Editing a nanobody against a phage tail fibre protein

The target is a phage tail fibre protein N-terminal domain-containing protein from the Klebsiella/Raoultella group.

Target sequence: MSKKFSAILTAQGAERLAAAAVKGIPLGITHMAVGDGGGVLPVPSPDQTALINEQYRAPLNRLVIADQAANVIRAEMIMPSQAGGFWIREAALFDETGICLAVANLPESYKPLLAEGSGRFQVINIWLMVSQTADVQMIADPSVILATVEEVRRAGNNAKDYADDIVSTLENETREAITSAVSTAIREFWEAENPVGTVRFYSQHVDPNERYPWSTWTYTGENRTLRVAKSGRFERRRHRRQRYGHPAAGESSRRAG

Starting nanobody (both chains are numbered sequentially): QVQLQESGGGLEQPGGSLRLSCATSGVDFIILLTGWYRQAPGKQRELVATFARSGRTEYADFVEGRFTISRDNAKNTVYLQMNGLRPEDTAVYYCHADVYLPRRNDNRLYWGQGTQVTVSS

Computed backbone of the complex, before any changes:
Amino acid sequence: MSKKFSAILTAQGAERLAAAAVKGIPLGITHMAVGDGGGVLPVPSPDQTALINEQYRAPLNRLVIADQAANVIRAEMIMPSQAGGFWIREAALFDETGICLAVANLPESYKPLLAEGSGRFQVINIWLMVSQTADVQMIADPSVILATVEEVRRAGNNAKDYADDIVSTLENETREAITSAVSTAIREFWEAENPVGTVRFYSQHVDPNERYPWSTWTYTGENRTLRVAKSGRFERRRHRRQRYGHPAAGESSRRAG
Amino acid sequence: QVQLQESGGGLEQPGGSLRLSCATSGVDFIILLTGWYRQAPGKQRELVATFARSGRTEYADFVEGRFTISRDNAKNTVYLQMNGLRPEDTAVYYCHADVYLPRRNDNRLYWGQGTQVTVSS
């Protein structure tokens, strides 16, 4: 199933978590940054070491174990009304040394500046699966306390995200299958209507080799008068069918199924 | 789907050696980190060694230079060479991998089934 929006651990992030876990020391996930993706919604890559185009970075306001059995943590940053004037399309998590541990893409949203007449705080959340949660140091800004409604909403949002992922995957696979089936059916129908030996007459300047590049057409019958066999006569031959085209095209042979 | 297959465990004498193998199979995956955990009866699972995508290795302090983790990229296989074995090394050794799945754009953690290492006392 292909997710449209995801948060992933980077290769550096996996390495840093492993190094901390091996030594039995906690790893601090301390900051989040957001960016505009360079103008388009990005696809996160595990080899990233930074956001594509970082616009804002601040300490996390909350870092909690969201699901200990599934090794999921939730990181939260609150953007104040003074931060804005950019699109938010990506986010990343950083440790205490500034190493990029995780990257995510986000549904596009515009954060206005206060001077643009609509500045508001905005909460950015990242749910991240890690190899184990016991070695992650929980660090939060104690000056910001979020309501418990967020935890109830998280469970609902996770269920919606799962359903959306399934639907999106099915839609893409169905679209691809329909497109392929239609293309195949159109080609098969064309092949049935144009077996090798089909003759077409064009009163217009048409090159059938350009129009039907999967087939080959030759100009035939030059300086010859067409004759029709006597009605009702079966001469162990069919009516001759050959394709005629623009004189620049050579003779071709196309096999019909 | 990614699968991990461990091998190489067995019974050994103190001071002996074993080489554990963890072969990773599947399609459309990128390994970010591979490593070994162990779990002795009645104890918590503990991390032994890791091999990162960058090539960096880490070892738990109890290894004391006796184990070496290595990787054969052509076979997608990680090895744990265990020398100087001690009775306290007796445990089930599990391979694990942190894997990125491009088709899903997601991380997954995979575990092997475990291989028993027994060092006689």

Every structure and every effect on binding described here is a computed prediction, not a measurement.

What does p.Ser54Gln, in the nanobody's CDR2, do to the starting design? Prediction: the mutant ranks lower, and the start remains the incumbent, or best design so far. Ser54 hydrogen-bonds to the target's Glu15, whereas glutamine rests against target Ala11 instead. The longer side chain probably overshoots the acid that serine reaches. Framework Tyr37 also loses its hydrogen bond to target Gln132.

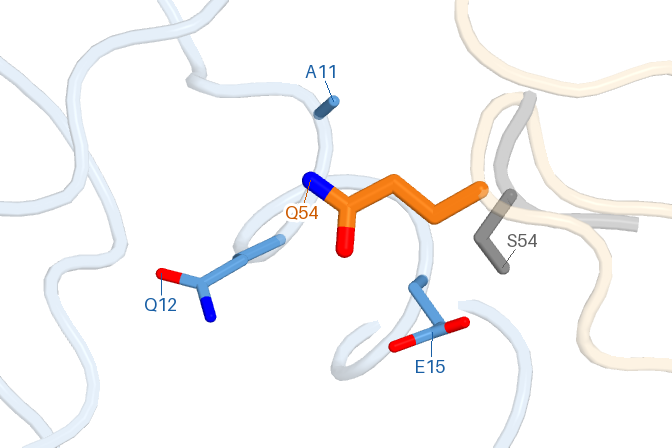
Close-up of p.Ser54Gln with target Ala11, Gln12 and Glu15, showing the old side chain in gray, the new one in orange and target residues in blue. Only one of the repeated predictions is pictured each time, with dashes for its possible hydrogen bonds; some don't hold up in repeat predictions, and the text doesn't count them.

How does p.Asn105Leu, in CDR3, compare? Prediction: binding is about unchanged, and the incumbent stays. Asn105 hydrogen-bonds to target Ser6 through both backbone and side chain, while leucine only grazes target Ser6, Ile8 and Val43. Binder Asp106 loses its salt bridge to target Lys3, Tyr37 switches from target Gln132 to Thr133, and binder His96 also meets Thr133. The gains and losses may cancel.

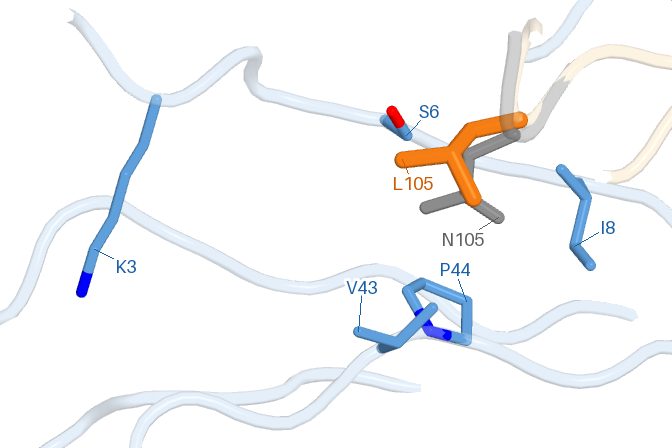
Close-up of p.Asn105Leu with target Lys3, Ser6, Ile8, Val43 and Pro44.

What follows from p.Asn107Lys, also in CDR3? Prediction: the edit is expected to hurt badly and is dropped. Asn107 lies against target Ile8 and Leu9 and hydrogen-bonds to the backbone of Leu9. With lysine, the model cannot place the nanobody reliably. A long, charged side chain is plausibly a poor substitute for a compact amide beside this hydrophobic strand.

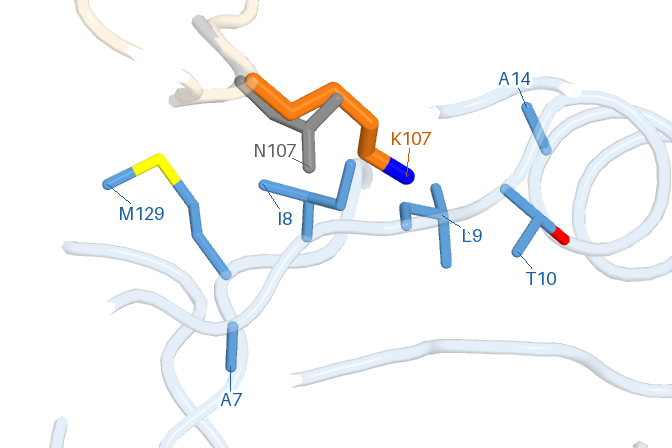
Close-up of p.Asn107Lys laid onto the incumbent's pose, with target Ile8, Leu9 and Met129.

What is the effect of p.Asp98Phe, near the start of CDR3? Prediction: it boosts binding, and this mutant becomes the incumbent. Aspartate hardly reaches target Ala14, but phenylalanine settles against both Leu9 and Ala14. Covering these nonpolar side chains with a ring, in place of a charge, probably outweighs the contacts lost between binder Leu33 and target Ala14 and between binder Leu109 and target Ser131.

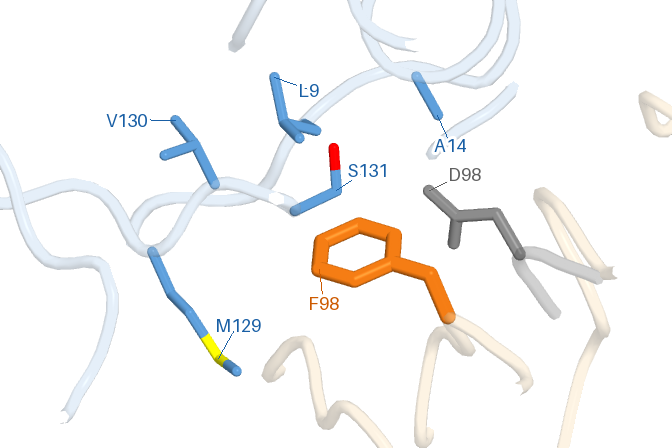
Close-up of p.Asp98Phe with target Leu9, Ala14, Met129, Val130 and Ser131.

How do the CDR3 edits p.Pro102His and p.Asn107Arg fare together? Prediction: the mutant ranks far lower, and neither edit is kept. Pro102 has no lasting contact with the target, while Asn107 holds the target's Ile8 and Leu9. The mutant has no dependable pose from which to read new contacts. Arginine is the likelier culprit given the lysine result, although losing proline could also loosen the loop.

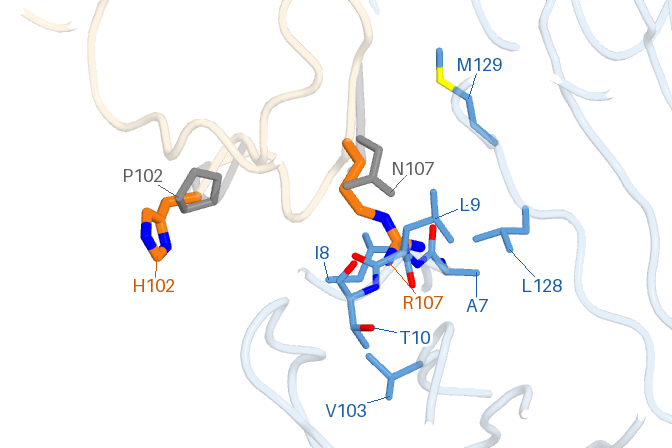
Close-up of p.Pro102His and p.Asn107Arg laid onto the incumbent's pose, with target Ile8, Leu9, Val103 and Met129.

What about p.Arg103Asn with p.Asn107Gly, in the same loop? Prediction: binding is greatly diminished, so the incumbent stands. Either residue at 103 just brushes target Met1 and Ser2. Gly107 gives up Ile8 and the bond to Leu9, keeping only a faint touch on target Met129, while Leu109 regains target Ser131. The contacts point to position 107, though the pairing prevents a firm assignment.

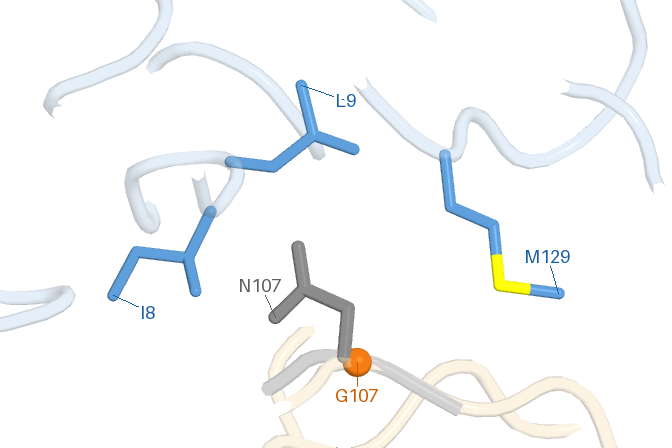
Close-up of p.Asn107Gly with target Ile8, Leu9 and Met129.

Where does the CDR3 pair p.Tyr100Phe and p.Asn107Asp land? Prediction: this mutant binds much worse and is set aside. Tyr100 sits against target Ile8 and Pro46 and hydrogen-bonds to the backbone of Pro44. Phenylalanine lacks the hydroxyl for that bond, and aspartate keeps asparagine's shape but cannot donate a hydrogen bond to target Leu9. Either change could explain why no trustworthy pose emerges.

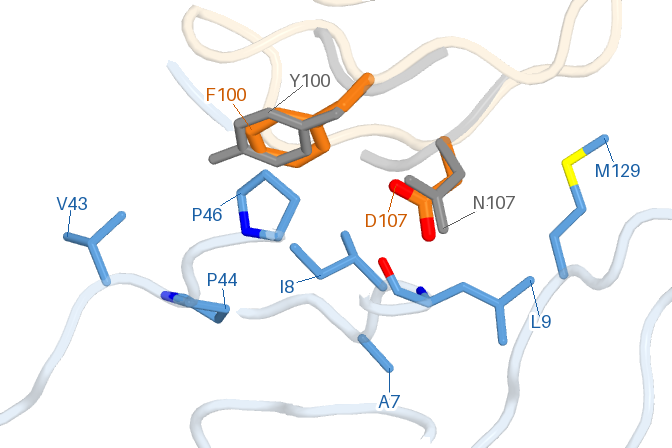
Close-up of p.Tyr100Phe and p.Asn107Asp laid onto the incumbent's pose, with target Ile8, Leu9, Pro44 and Pro46.

What happens when p.Leu32Trp in CDR1 joins p.Asn105Gln in CDR3? Prediction: the pair is expected to hurt severely and is discarded. In the incumbent, Leu32 nestles against target Ala11 and Pro46, and Asn105 bonds to target Ser6. The mutant's placement is uncertain. Since position 105 tolerates leucine, crowding by the bulky tryptophan is a reasonable guess, but glutamine cannot be cleared.

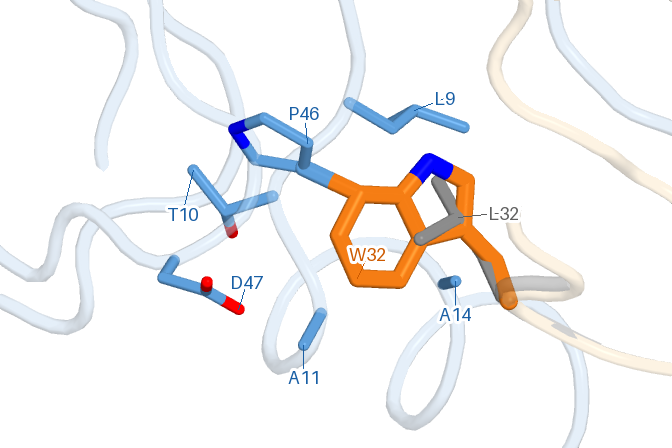
Close-up of p.Leu32Trp with target Ala11, Ala14, Pro46 and Asp47.

How does CDR2 respond to p.Arg53Ser with p.Glu58Asp? Prediction: the mutant ranks higher and takes over as incumbent, adding both edits to Phe98. Arg53 leans on target Ala11 and forms a salt bridge with target Asp47, whereas serine merely skims Ala11. Asp58 lies against the target's helical Ala19 and Val22, just as glutamate does. These contacts do not explain the gain, and neither edit can be credited alone.

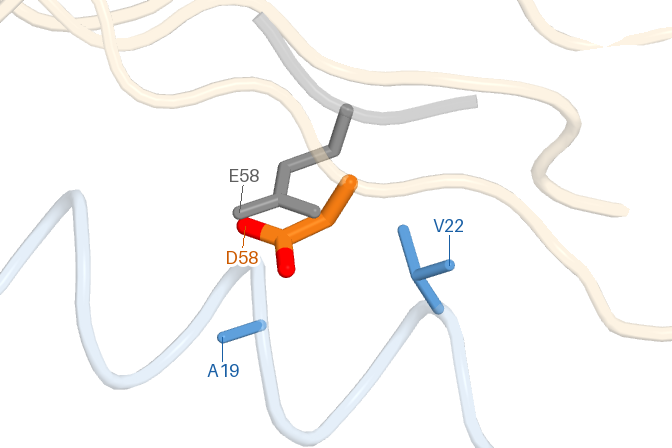
Close-up of p.Glu58Asp with target Ala19 and Val22.

What comes of p.Tyr59Ala, at the end of CDR2? Prediction: the mutant ranks about level and is not adopted. Tyr59 hydrogen-bonds to target Lys23 through its own backbone, while alanine makes only glancing contact with target Val22 and Lys23. Neither the ring nor that bond seems to contribute much.

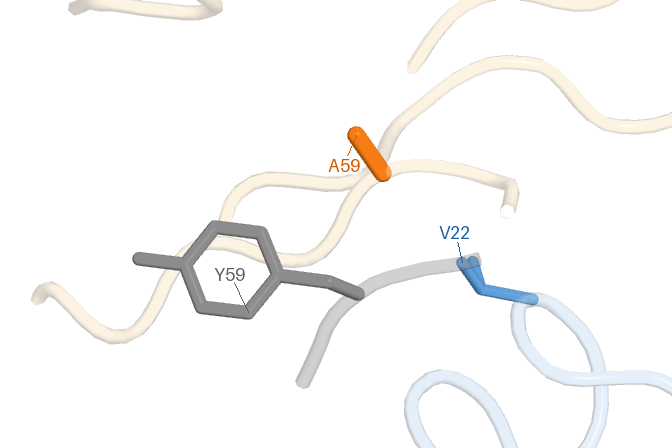
Close-up of p.Tyr59Ala with target Val22.

What does p.Arg103Leu do in CDR3? Prediction: it makes no real difference to binding, so Arg103 stays. Arginine scarcely meets target Ser2, and the leucine mutant forms a backbone-to-backbone hydrogen bond with it. The target's N-terminus may be too mobile for such a bond to count for much.

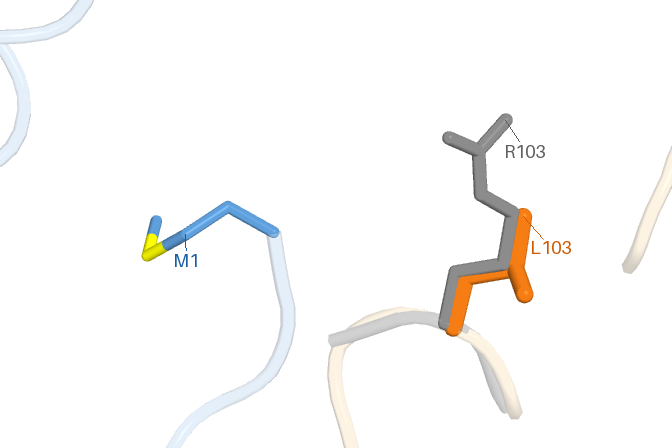
Close-up of p.Arg103Leu with target Met1.

How does the CDR3 edit p.Asn107Ser perform? Prediction: it diminishes binding sharply, and the incumbent is retained. Serine loses the hydrogen bond to target Leu9 and only brushes target Ile8 and Met129, and the nanobody shifts on the target. Lysine and serine each do harm alone, and arginine, glycine and aspartate each belong to a losing pair. The site appears to need asparagine's particular reach and amide chemistry.

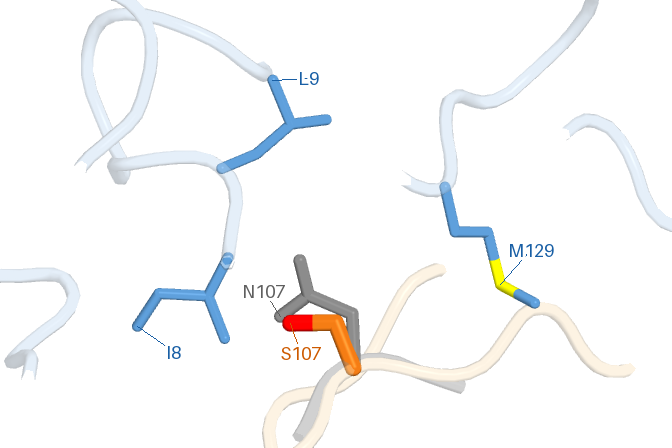
Close-up of p.Asn107Ser with target Ile8, Leu9 and Met129.

What results from combining p.Asn105Val and p.Leu109Asp in CDR3? Prediction: the pair is expected to help, and both edits enter the new incumbent. Val105 keeps the backbone hydrogen bond to target Ser6 and replaces the side-chain bond with close contact on Ser6, Val43 and Pro44. Leu109 is only loosely near target Asn71, Met129 and Ser131, but Asp109 lies against Ser131 and Gln132, hydrogen-bonding to the former and to the latter's backbone.

Around them, framework Trp111 replaces Tyr37 in bonding to target Gln132, binder Leu33 reaches target Thr133, and Phe98 moves from target Met129 and Val130 toward Ala14. A compact nonpolar group suits the valine and proline patch, and a carboxylate suits the polar loop, so either edit or both may supply the gain.

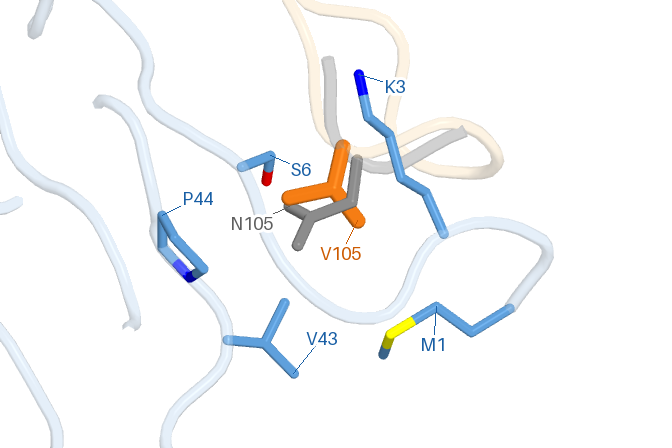
Close-up of p.Asn105Val with target Ser6, Val43 and Pro44.

How does p.Leu33Arg in CDR1 fare alongside p.Val105Tyr in CDR3? Prediction: the mutant binds far worse, and the incumbent holds. Leu33 contacts target Ala18 and Thr133, and Val105 fits against target Ser6, Val43 and Pro44. No convincing arrangement of the mutant complex appears. Arginine may bury a charge, or tyrosine may be too large, and the pair cannot separate these possibilities.

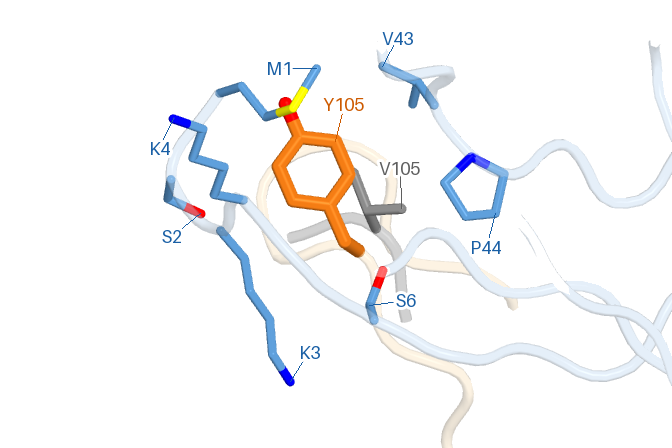
Close-up of p.Val105Tyr laid onto the incumbent's pose, with target Lys3, Ser6, Val43 and Pro44.

What do p.Thr50Val and p.Ser53Asp bring to CDR2? Prediction: the mutant ranks much lower and is not carried forward. Valine covers target Ala18 as threonine does, and Asp53 loses serine's faint contact with target Ala11. Trp111 lets go of target Gln132 and Leu33 trades target Thr133 for Ala14, while Tyr37 gains contact with target Thr133 and Asn107 with target Leu9. This reshuffling hardly explains so large a drop. Repulsion between Asp53 and target Asp47, the earlier partner of Arg53, is one possibility.

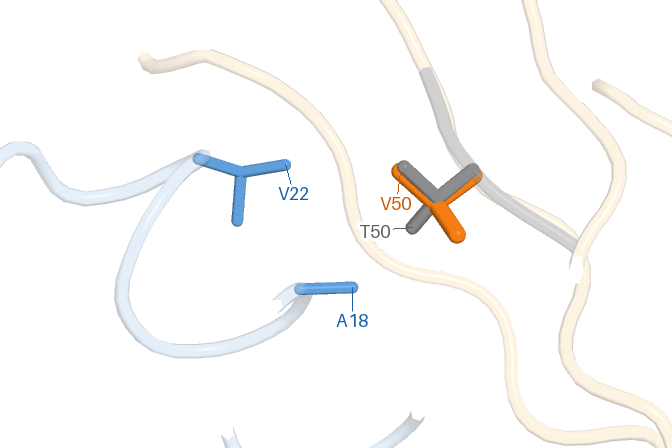
Close-up of p.Thr50Val with target Ala18 and Val22.

The best design overall carries p.Arg53Ser, p.Glu58Asp, p.Asp98Phe, p.Asn105Val and p.Leu109Asp. It is predicted to bind far better than the start, with a confidently modelled interface.

Final nanobody: QVQLQESGGGLEQPGGSLRLSCATSGVDFIILLTGWYRQAPGKQRELVATFASSGRTDYADFVEGRFTISRDNAKNTVYLQMNGLRPEDTAVYYCHAFVYLPRRVDNRDYWGQGTQVTVSS

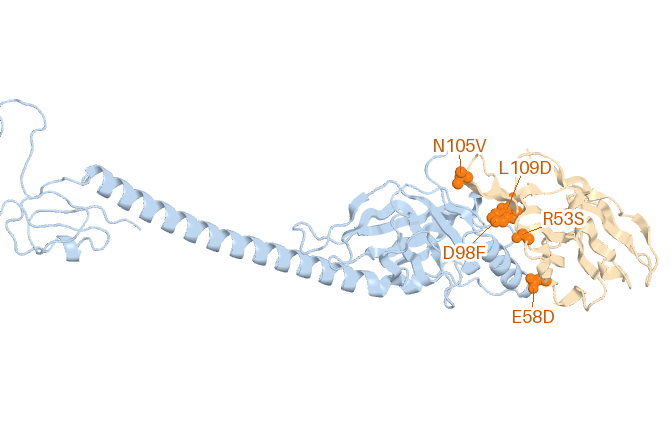
The whole final complex, with the target in pale blue, the nanobody in pale orange and the side chains that differ from the start as orange spheres.

What does this target want from a binder? Above all, the predictions favor asparagine at binder position 107, bonded to the target's Leu9 backbone, and they prefer phenylalanine to aspartate at 98, over target Leu9 and Ala14. They also favor, as a pair, a compact nonpolar Val105 by target Val43 and Pro44 and a hydrogen-bonding Asp109 by target Ser131 and Gln132. Binder Tyr100 and Leu32 cover target Pro46. Along the target's helix, the modelled interface uses a short, polar Ser54 at Glu15, with binder Leu33, Leu47, Thr50 and Asp58 covering the alanines and Val22. Asp58 is favored in combination with Ser53.

The predictions argue against replacing Asn107 or lengthening Ser54 to glutamine. On the weaker evidence of paired edits, they also discourage bulk at 32, arginine at 33, tyrosine at 105, removal of the Tyr100 hydroxyl and an acid at 53. Binder positions 59 and 103 appear to offer little either way.